The antibody Fv covers a largely helical surface of a Spo0E family sporulation regulatory protein-aspartic acid phosphatase from Bacillaceae, where leucine and isoleucine side chains lie among charged and polar ones. All structures and outcomes described here are computed, not measured.

Target sequence: MILKRVLELSKMINGQRQDMYVLTKIKGTAHPEVIKISQQLDKDILRLQSIIDEINPRHQTLTR

Starting Fv: VH: QVQLKESGPGLVAPSQSLSITCTVSGFSLTDTILSWIRQPPGKGLEWLGVIPDEDTTYYNSAFLSRLSISKDNSKSQVFLKMNSLQTDDTAIYYCVRYQGFALDVWGAGTTVTVSS VL: DVLMTQTPLSLPVSLGDQASISCRSSQSLLNIFGANALEWYLQKPGQSPQLLIYKASPRASGVPDRFSGSGSGTDFTLKINRVEAEDLGLYYCFQSPTSPYTFGGGTKLEIK

The predicted pose of the binder on its target:
């Protein structure tokens, strides 16, 4: 279950990175659409890190 | 112009609680991730936690029992509350934007001194 | 916790010299996407830190090209090709793949 969640989220993040790369080449890094995708990507990477930390028995991630 | 401004109490007695407000301007807080970082006098930097959304916060586990981070997107404000202060909690407290997988914009910081 | 070890602690230089600062992590900073989650920050006297380098090597916007980051895994280097007076201050490395996210102890770049 946890490993499958990591793999699925990783695939989604890689897709978002590719989409951001393409959009950045068209519109530039300062464009609002590029910034918005970048912000969502940052949130998804933080979520992935939280899931990975659940595998480590020394850490507990507190979420609402 | 992108700005973050911390406002805190300055001086706090031991065992009391700290509350700091970070007010942001020049960007929308709704989609933005903020982090809190502190710097004790003459020491390095220490990460406290990060808040990507109003209902999701990730904390440094060393502070988990006494630290609360929240944000109010409609007011463009992020809040830090820390309970049970001791003298070694004396530090400059920064709010910092996390964007592009980095801490890209830092507030000027607010100094908090924990002393009798 | 991931230990971030910076050397040297103090680096006296003459203006125009090349400076080199090392950061070593107690475990690999390479994430599952193949990127090193390692950043460099400069804190000038009396100021808050500012981002210089992210993902070990790309420069942040507005950072001069005399700054270069390199390294992978556990060993990282920040180089300053021709030190200018505005480069003086405290340099920190930072890791974020592993909570708690941690900074190095700092390197003070100062004039001889």
């Amino acid at each position: 279950m946890i490993l499958k969640r990591v793999l699925e989220l990783s695939k989604m993040i890689n897709g978002q990175r590719q989409d951001m790369y393409v959009l950045t080449k068209i519109k530039g890094t300062a464009h609002p659409e590029v910034i918005k995708i970048s912000q969502q990507l940052d949130k998804d990477i933080l979520r992935l890190q939280s899931i990975i930390d659940e595998i480590n028995p020394r850490h507990q991630t507190l979420t609402r | 112009q992108v700005q973050l401004k911390e406002s805190g109490p300055g001086l706090v007695a031991p065992s009391q609680s700290l509350s700091i407000t970070c007010t942001v301007s020049g960007f929308s807080l709704t989609d933005t991730i903020l982090s809190w970082i502190r710097q004790p006098p003459g020491k390095g930097l220490e990460w406290l936690g990060v808040i990507p959304d109003e209902d999701t916060t990730y904390y440094n586990s060393a502070f988990l029992s006494r630290l609360s981070i929240s944000k109010d997107n409609s007011k463009s404000q992020v809040f830090l509350k820390m309970n049970s202060l001791q003298t070694d909690d004396t530090a400059i407290y920064y709010c910092v934007r996390y964007q592009g997988f980095a801490l890209d914009v830092w507030g000027a910081g607010t100094t908090v001194t924990v002393s009798s | 916790d991931v230990l971030m070890t910076q050397t040297p602690l103090s680096l006296p230089v003459s203006l125009g010299d090349q400076a080199s600062i090392s950061c070593r992590s107690s475990q690999s900073l390479l994430n599952i996407f193949g990127a090193n989650a390692l950043e460099w920050y400069l804190q000038k006297p009396g100021q808050s830190p500012q981002l210089l380098i992210y993902k070990a090597s790309p420069r942040a916007s507005g950072v001069p090209d005399r700054f270069s980051g390199s390294g992978s895994g556990t060993d990282f280097t920040l180089k300053i090709n021709r030190v200018e007076a505005e480069d003086l201050g405290l340099y920190y490395c930072f890791q974020s793949p592993t909570s708690p996210y941690t900074f190095g102890g700092g390197t003070k770049l100062e004039i001889k």

Numbering is sequential along each chain. At the start, the heavy-chain loops contact the target helix from Lys36 to Ser50, while light-chain Ile32 and Phe33 cover a patch around target Ile13 and Leu48. Each mutant is compared with the parent, the best design so far.

The heavy-chain mutant p.Tyr58Ser + p.Tyr98Lys scores far below the parent. Both tyrosines, in CDR-H2 and CDR-H3 respectively, rest against target Leu46, and the mutant cannot be placed reliably. Removing aromatic cover from the leucine is a plausible cost, though neither swap is isolated.

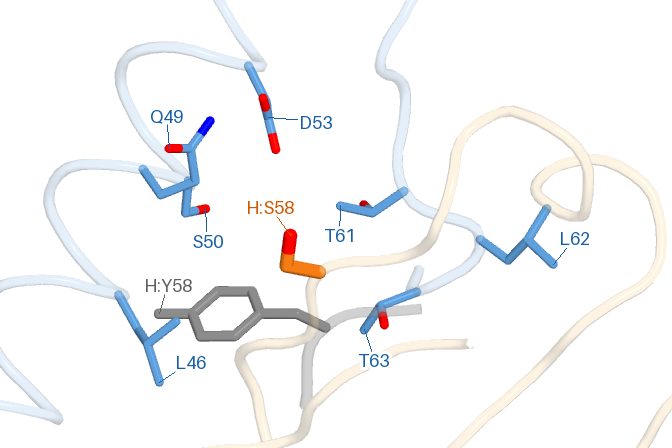
Heavy-chain p.Tyr58Ser near target Leu46 and Ser50, with the old side chain gray, the new one orange and target residues blue. These views use one predicted model apiece and draw its polar contacts as dashes; a bond that most other predictions lack is treated as absent in the text.

With heavy-chain p.Asp55Glu + p.Gly100Lys, computed binding goes down. In the parent, CDR-H2 Asp55 makes no stable contact, and the backbone of CDR-H3 Gly100 hydrogen-bonds to target Asp42. The mutant has no dependable pose, leaving the cause unresolved.

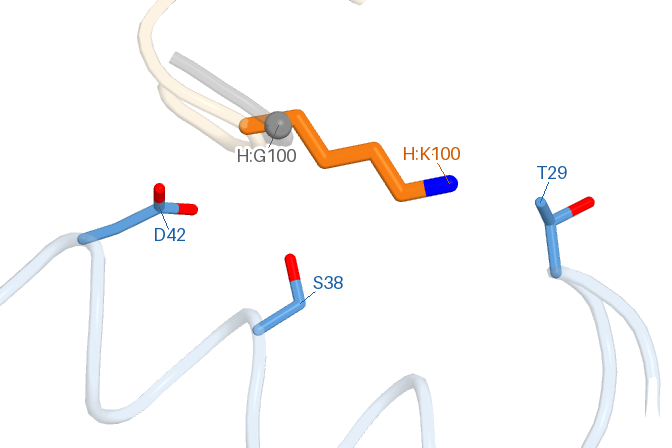
Heavy-chain p.Gly100Lys with target Thr29, Ser38 and Asp42.

Light-chain p.Ser99Leu outperforms the parent in silico and is carried forward. The CDR-L3 serine only grazes target Asp53, whereas leucine lies against target Leu46, Gln49 and Ser50. The larger nonpolar side chain probably buries more of the helix. Neighboring contacts also rearrange, with heavy-chain Thr30 and Tyr58 gaining hydrogen bonds to target Lys43 and Ser50, respectively.

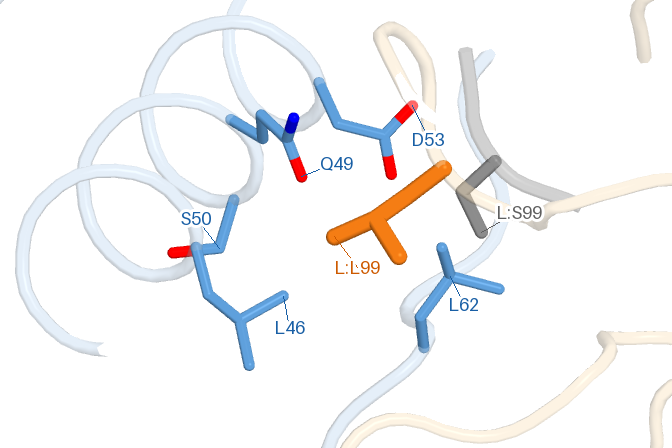
Light-chain p.Ser99Leu beside target Leu46, Gln49 and Ser50.

Heavy-chain p.Asp53Asn + p.Thr57Val scores level with the parent, which is retained. In CDR-H2, Asn53 replaces a salt bridge to target Lys43 with a hydrogen bond, and position 57 stays at the fringe. A neutral polar partner therefore appears sufficient for this lysine.

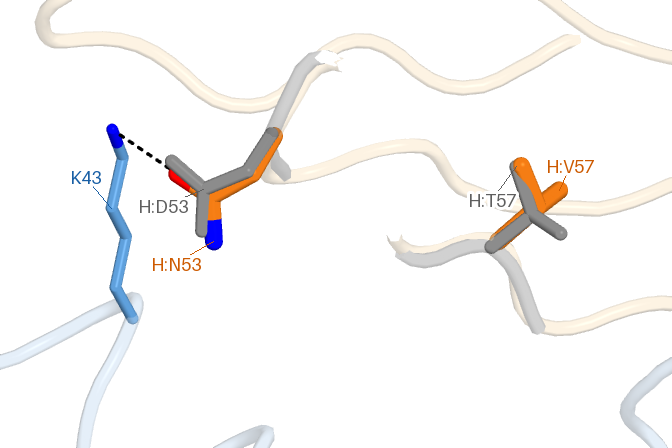
Heavy-chain p.Asp53Asn + p.Thr57Val with target Lys43.

Heavy-chain p.Thr30Trp + light-chain p.Leu99Arg underperforms in silico. CDR-H1 Trp30 loses the backbone hydrogen bond to target Lys43. Light-chain Arg99 hydrogen-bonds to target Gln49 and the Leu46 backbone instead of packing against them. These bonds may be a poor exchange for nonpolar contact, but either swap could be responsible.

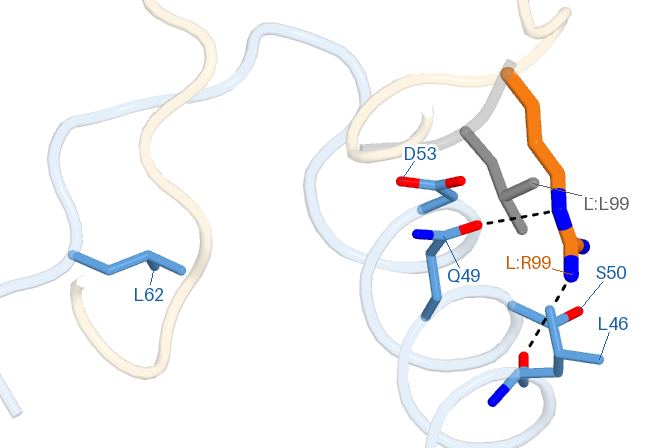
Light-chain p.Leu99Arg near target Leu46, Gln49 and Ser50.

For heavy-chain p.Asp31Pro + p.Asp53Thr, computed binding goes down sharply. Asp31 in CDR-H1 only brushes the target in this parent, while CDR-H2 Asp53 pairs with target Lys43. No reliable complex emerges. Since Asn53 is tolerated, lost charge at that position seems an incomplete explanation, and proline or threonine may disturb loop shape.

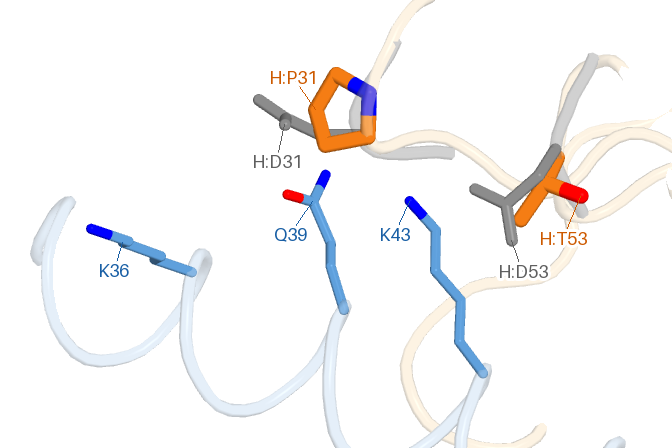
Heavy-chain p.Asp31Pro + p.Asp53Thr with target Lys36, Gln39 and Lys43.

Light-chain p.Pro100Leu scores far below the parent. The proline makes only marginal contact with target Leu62, yet the mutant's placement becomes uncertain. Contacts do not explain this, although the rigid ring may help shape CDR-L3.

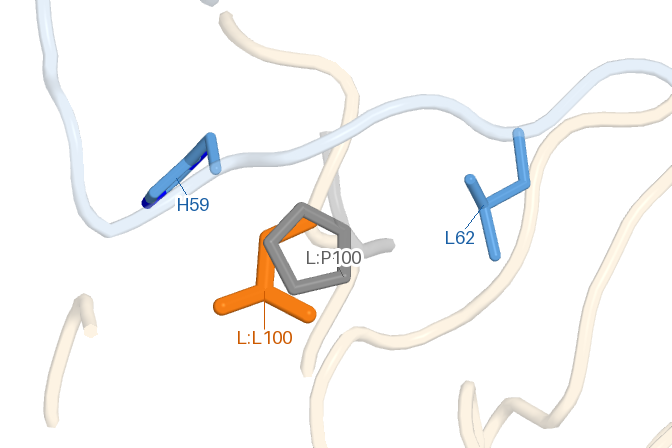
Light-chain p.Pro100Leu near target His59 and Leu62.

Heavy-chain p.Asp31Glu + p.Pro52Tyr underperforms by a wide margin in silico. The first swap lengthens a peripheral acid. The second replaces a CDR-H2 proline that touches target Leu46 and bonds through its backbone to target Lys43. The resulting pose is unreliable, but crowding by the aromatic ring is plausible.

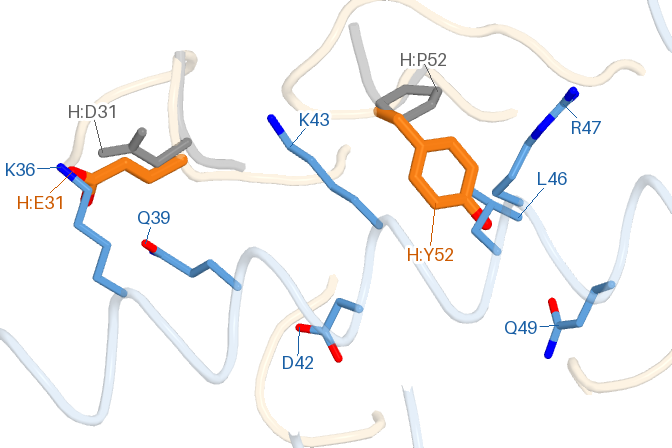
Heavy-chain p.Asp31Glu + p.Pro52Tyr overlaid on the parent pose, with target Lys36, Lys43 and Leu46.

With heavy-chain p.Pro52Trp, computed binding goes down steeply. The parent's contacts with target Lys43 and Leu46 give way to an ill-defined complex. This single swap implicates position 52 directly and suggests that it sits too near the helix for a bulky ring.

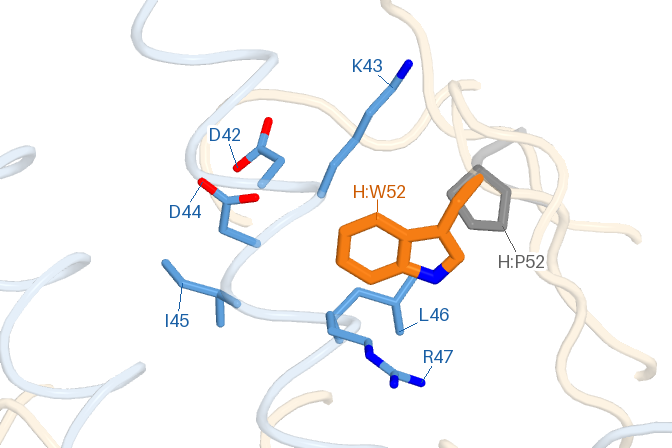
Heavy-chain p.Pro52Trp overlaid on the parent pose, with target Asp42 through Arg47.

Heavy-chain p.Pro52Ile + p.Gly100Arg scores below the parent. Isoleucine contacts target Lys43 and Leu46 but lacks proline's backbone hydrogen bond, while arginine keeps the bond to target Asp42 and adds one to the target Thr29 backbone. The pose shifts, and heavy-chain Val50 and Tyr58 leave target Leu46, which may outweigh the gains.

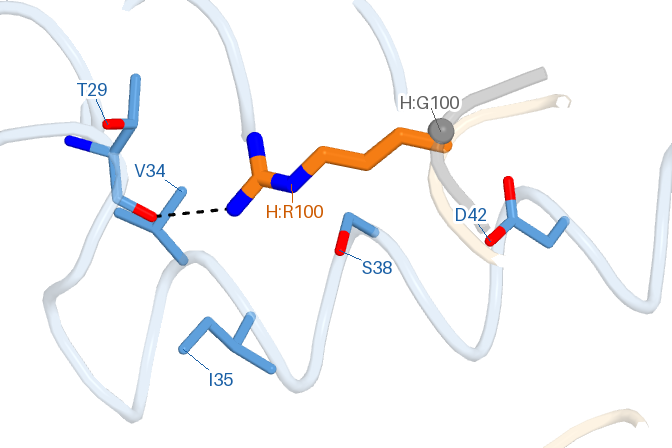
Heavy-chain p.Gly100Arg with target Thr29, Ser38 and Asp42.

Heavy-chain p.Thr30Asp + light-chain p.Pro100Met underperforms in silico. The aspartate loses the backbone bond to target Lys43, although neighboring heavy-chain Asp31 gains a salt bridge there. Methionine finds no lasting contact, and light-chain Leu99 and Tyr101 lose packing against target Leu46 and Gln49, respectively. This again fits a structural role for the proline.

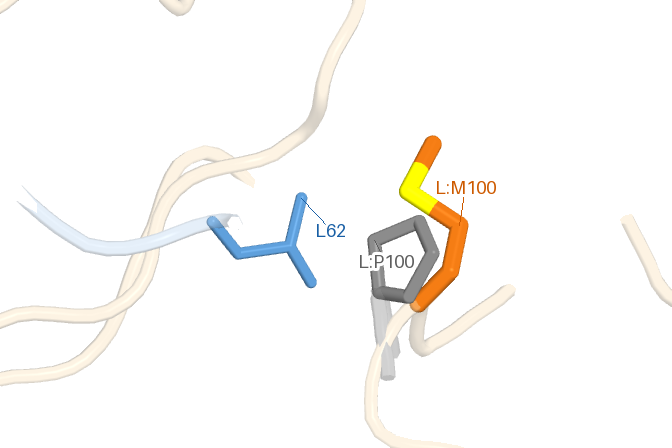
Light-chain p.Pro100Met beside target Leu62.

For heavy-chain p.Asp31Asn + p.Tyr98Asn, computed binding goes down. Asn31 settles against target Gln39, which loses its hydrogen bond to heavy-chain Gln99. Heavy-chain position 98 only skims target Asp42 before and after, so the contacts give no clear explanation.

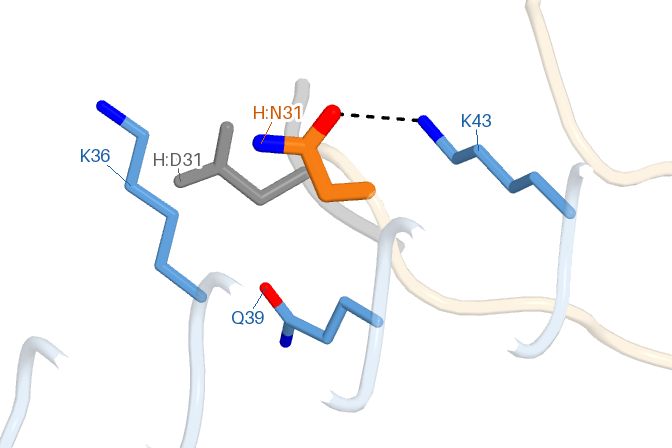
Heavy-chain p.Asp31Asn with target Lys36, Gln39 and Lys43.

Heavy-chain p.Gly100Arg + p.Phe101Met scores above the parent and replaces it. In CDR-H3, arginine retains the backbone bond to target Asp42, lies along target Ser38 and hydrogen-bonds to the target Thr29 backbone. Methionine preserves phenylalanine's contact with target Ile45 while adding packing and a backbone bond at Asp42. Long, flexible side chains seem to suit this surface despite hydrogen bonds lost elsewhere, but the gain belongs to the pair.

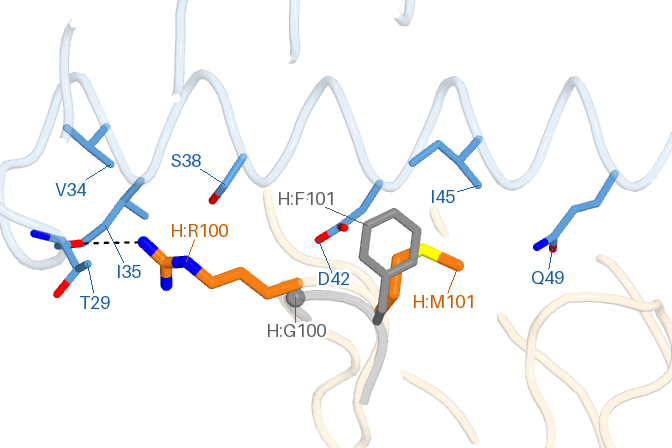
Heavy-chain p.Gly100Arg + p.Phe101Met with target Thr29, Ser38, Asp42 and Ile45.

Heavy-chain p.Pro52Lys + p.Asp53Tyr underperforms severely in silico. The swaps replace a lightly contacting proline and remove the salt bridge to target Lys43, leaving no trustworthy pose. Added bulk and positive charge near target Lys43 and Arg47 could both contribute.

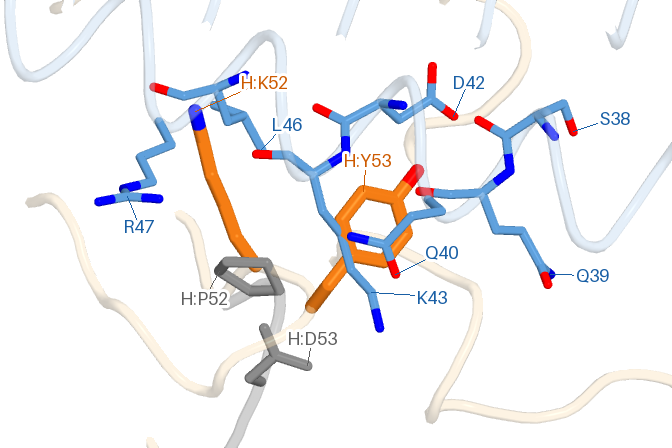
Heavy-chain p.Pro52Lys + p.Asp53Tyr overlaid on the parent pose, with target Lys43, Leu46 and Arg47.

Heavy-chain p.Pro52Leu + light-chain p.Pro97Ala leaves computed binding about the same and is not kept. Leucine contacts target Lys43, Leu46 and Arg47 more fully than proline, but heavy-chain Val50 loses Leu46, perhaps offsetting this. The CDR-L3 alanine preserves a backbone hydrogen bond to target Gln49.

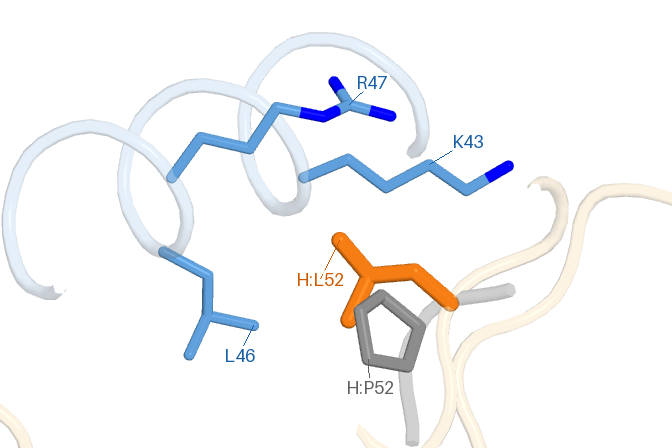
Heavy-chain p.Pro52Leu beside target Lys43, Leu46 and Arg47.

Light-chain p.Gly34Ile + p.Pro97Ala matches the parent in silico, so the parent stays. Unlike glycine, the CDR-L1 isoleucine reaches target Ile45, and alanine again keeps the bond to target Gln49. Light-chain Phe33 trades target Arg17 and Ile45 for Ser10, and light-chain Ile32 releases target Leu48, suggesting that packing is merely redistributed.

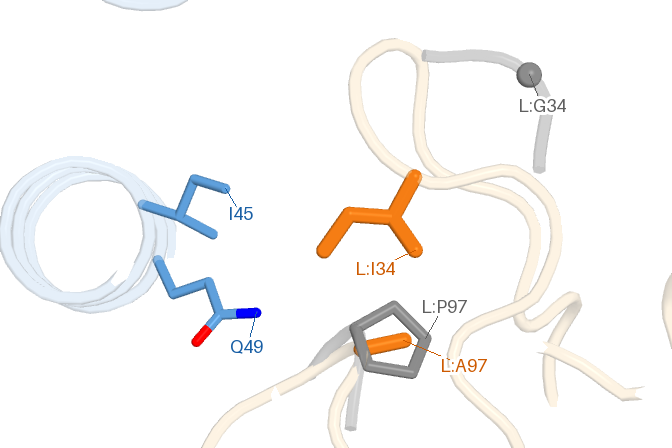
Light-chain p.Gly34Ile + p.Pro97Ala with target Ile45 and Gln49.

With light-chain p.Ser96Val + p.Tyr101His, computed binding goes up, and both swaps are kept. Both CDR-L3 positions still hydrogen-bond to target Gln49, valine through its backbone. Histidine gives up tyrosine's packing against target Leu46 and Gln49, while heavy-chain Tyr98 gains contact with target Asp42. The smaller ring may let the loops settle better, but the contacts do not establish a cause.

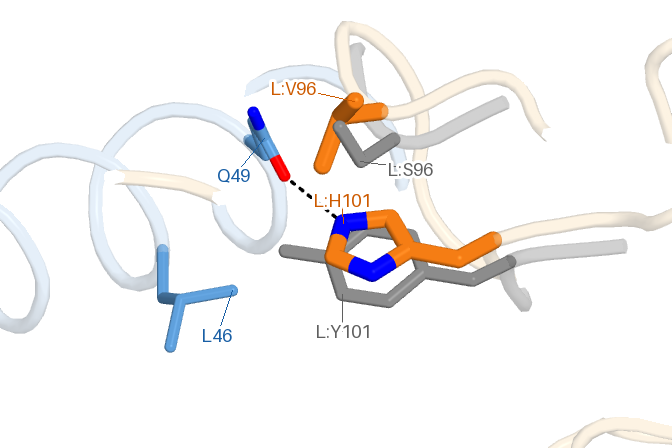
Light-chain p.Ser96Val + p.Tyr101His near target Leu46 and Gln49.

Heavy-chain p.Tyr58Arg + p.Tyr98Asn scores below the parent. Arginine hydrogen-bonds to target Ser50 and the asparagine backbone to target Gln39, but both positions lose target Leu46. Although heavy-chain Met101 now touches that leucine, the new contacts apparently fail to replace the aromatic rings.

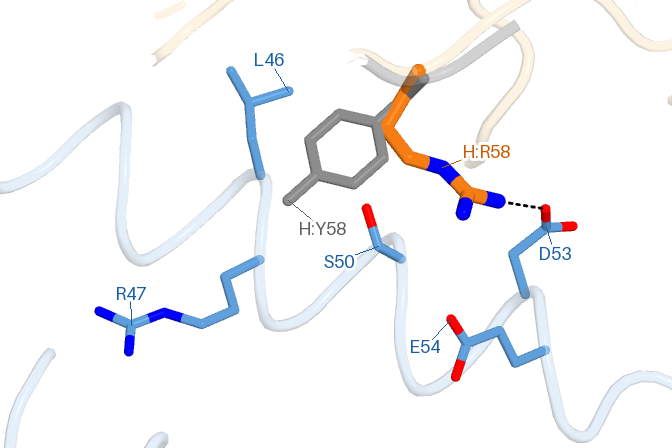
Heavy-chain p.Tyr58Arg with target Leu46, Ser50 and Asp53.

The best design combines heavy-chain p.Gly100Arg + p.Phe101Met with light-chain p.Ser96Val + p.Ser99Leu + p.Tyr101His. It scores far above the starting Fv, and its interface is predicted with moderate confidence.

Final Fv: VH: QVQLKESGPGLVAPSQSLSITCTVSGFSLTDTILSWIRQPPGKGLEWLGVIPDEDTTYYNSAFLSRLSISKDNSKSQVFLKMNSLQTDDTAIYYCVRYQRMALDVWGAGTTVTVSS VL: DVLMTQTPLSLPVSLGDQASISCRSSQSLLNIFGANALEWYLQKPGQSPQLLIYKASPRASGVPDRFSGSGSGTDFTLKINRVEAEDLGLYYCFQVPTLPHTFGGGTKLEIK

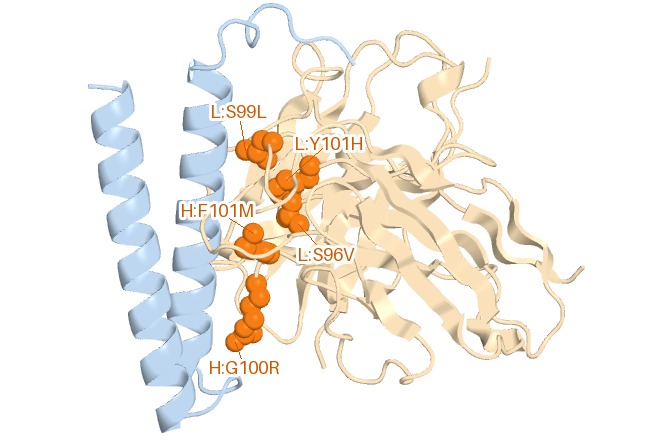
The final complex, with the target pale blue, the binder pale orange and side chains that differ from the start as orange spheres.

The predictions favor nonpolar cover around target Leu46 and Ser50, supplied by heavy-chain Ile33, Val50, Tyr58 and Tyr98 and by light-chain Leu99, the only improvement traced to a single swap. Light-chain Ile32 and Phe33 extend this cover toward target Leu48 and Ile13. Around it, they favor long, flexible heavy-chain Arg100 and Met101 together, with their backbones bonded to target Asp42, and light-chain Val96 with the compact, polar His101, both bonded to target Gln49. Heavy-chain position 53 accepts aspartate or asparagine opposite target Lys43.

The predictions disfavor aromatic bulk at heavy-chain position 52 and replacement of light-chain Pro100. On the weaker evidence of paired swaps, they also disfavor lysine at heavy-chain position 52, replacement of heavy-chain Thr30 or Asp31, and polar or charged substitutes for heavy-chain Tyr58 and Tyr98 or light-chain Leu99, even where new hydrogen bonds form.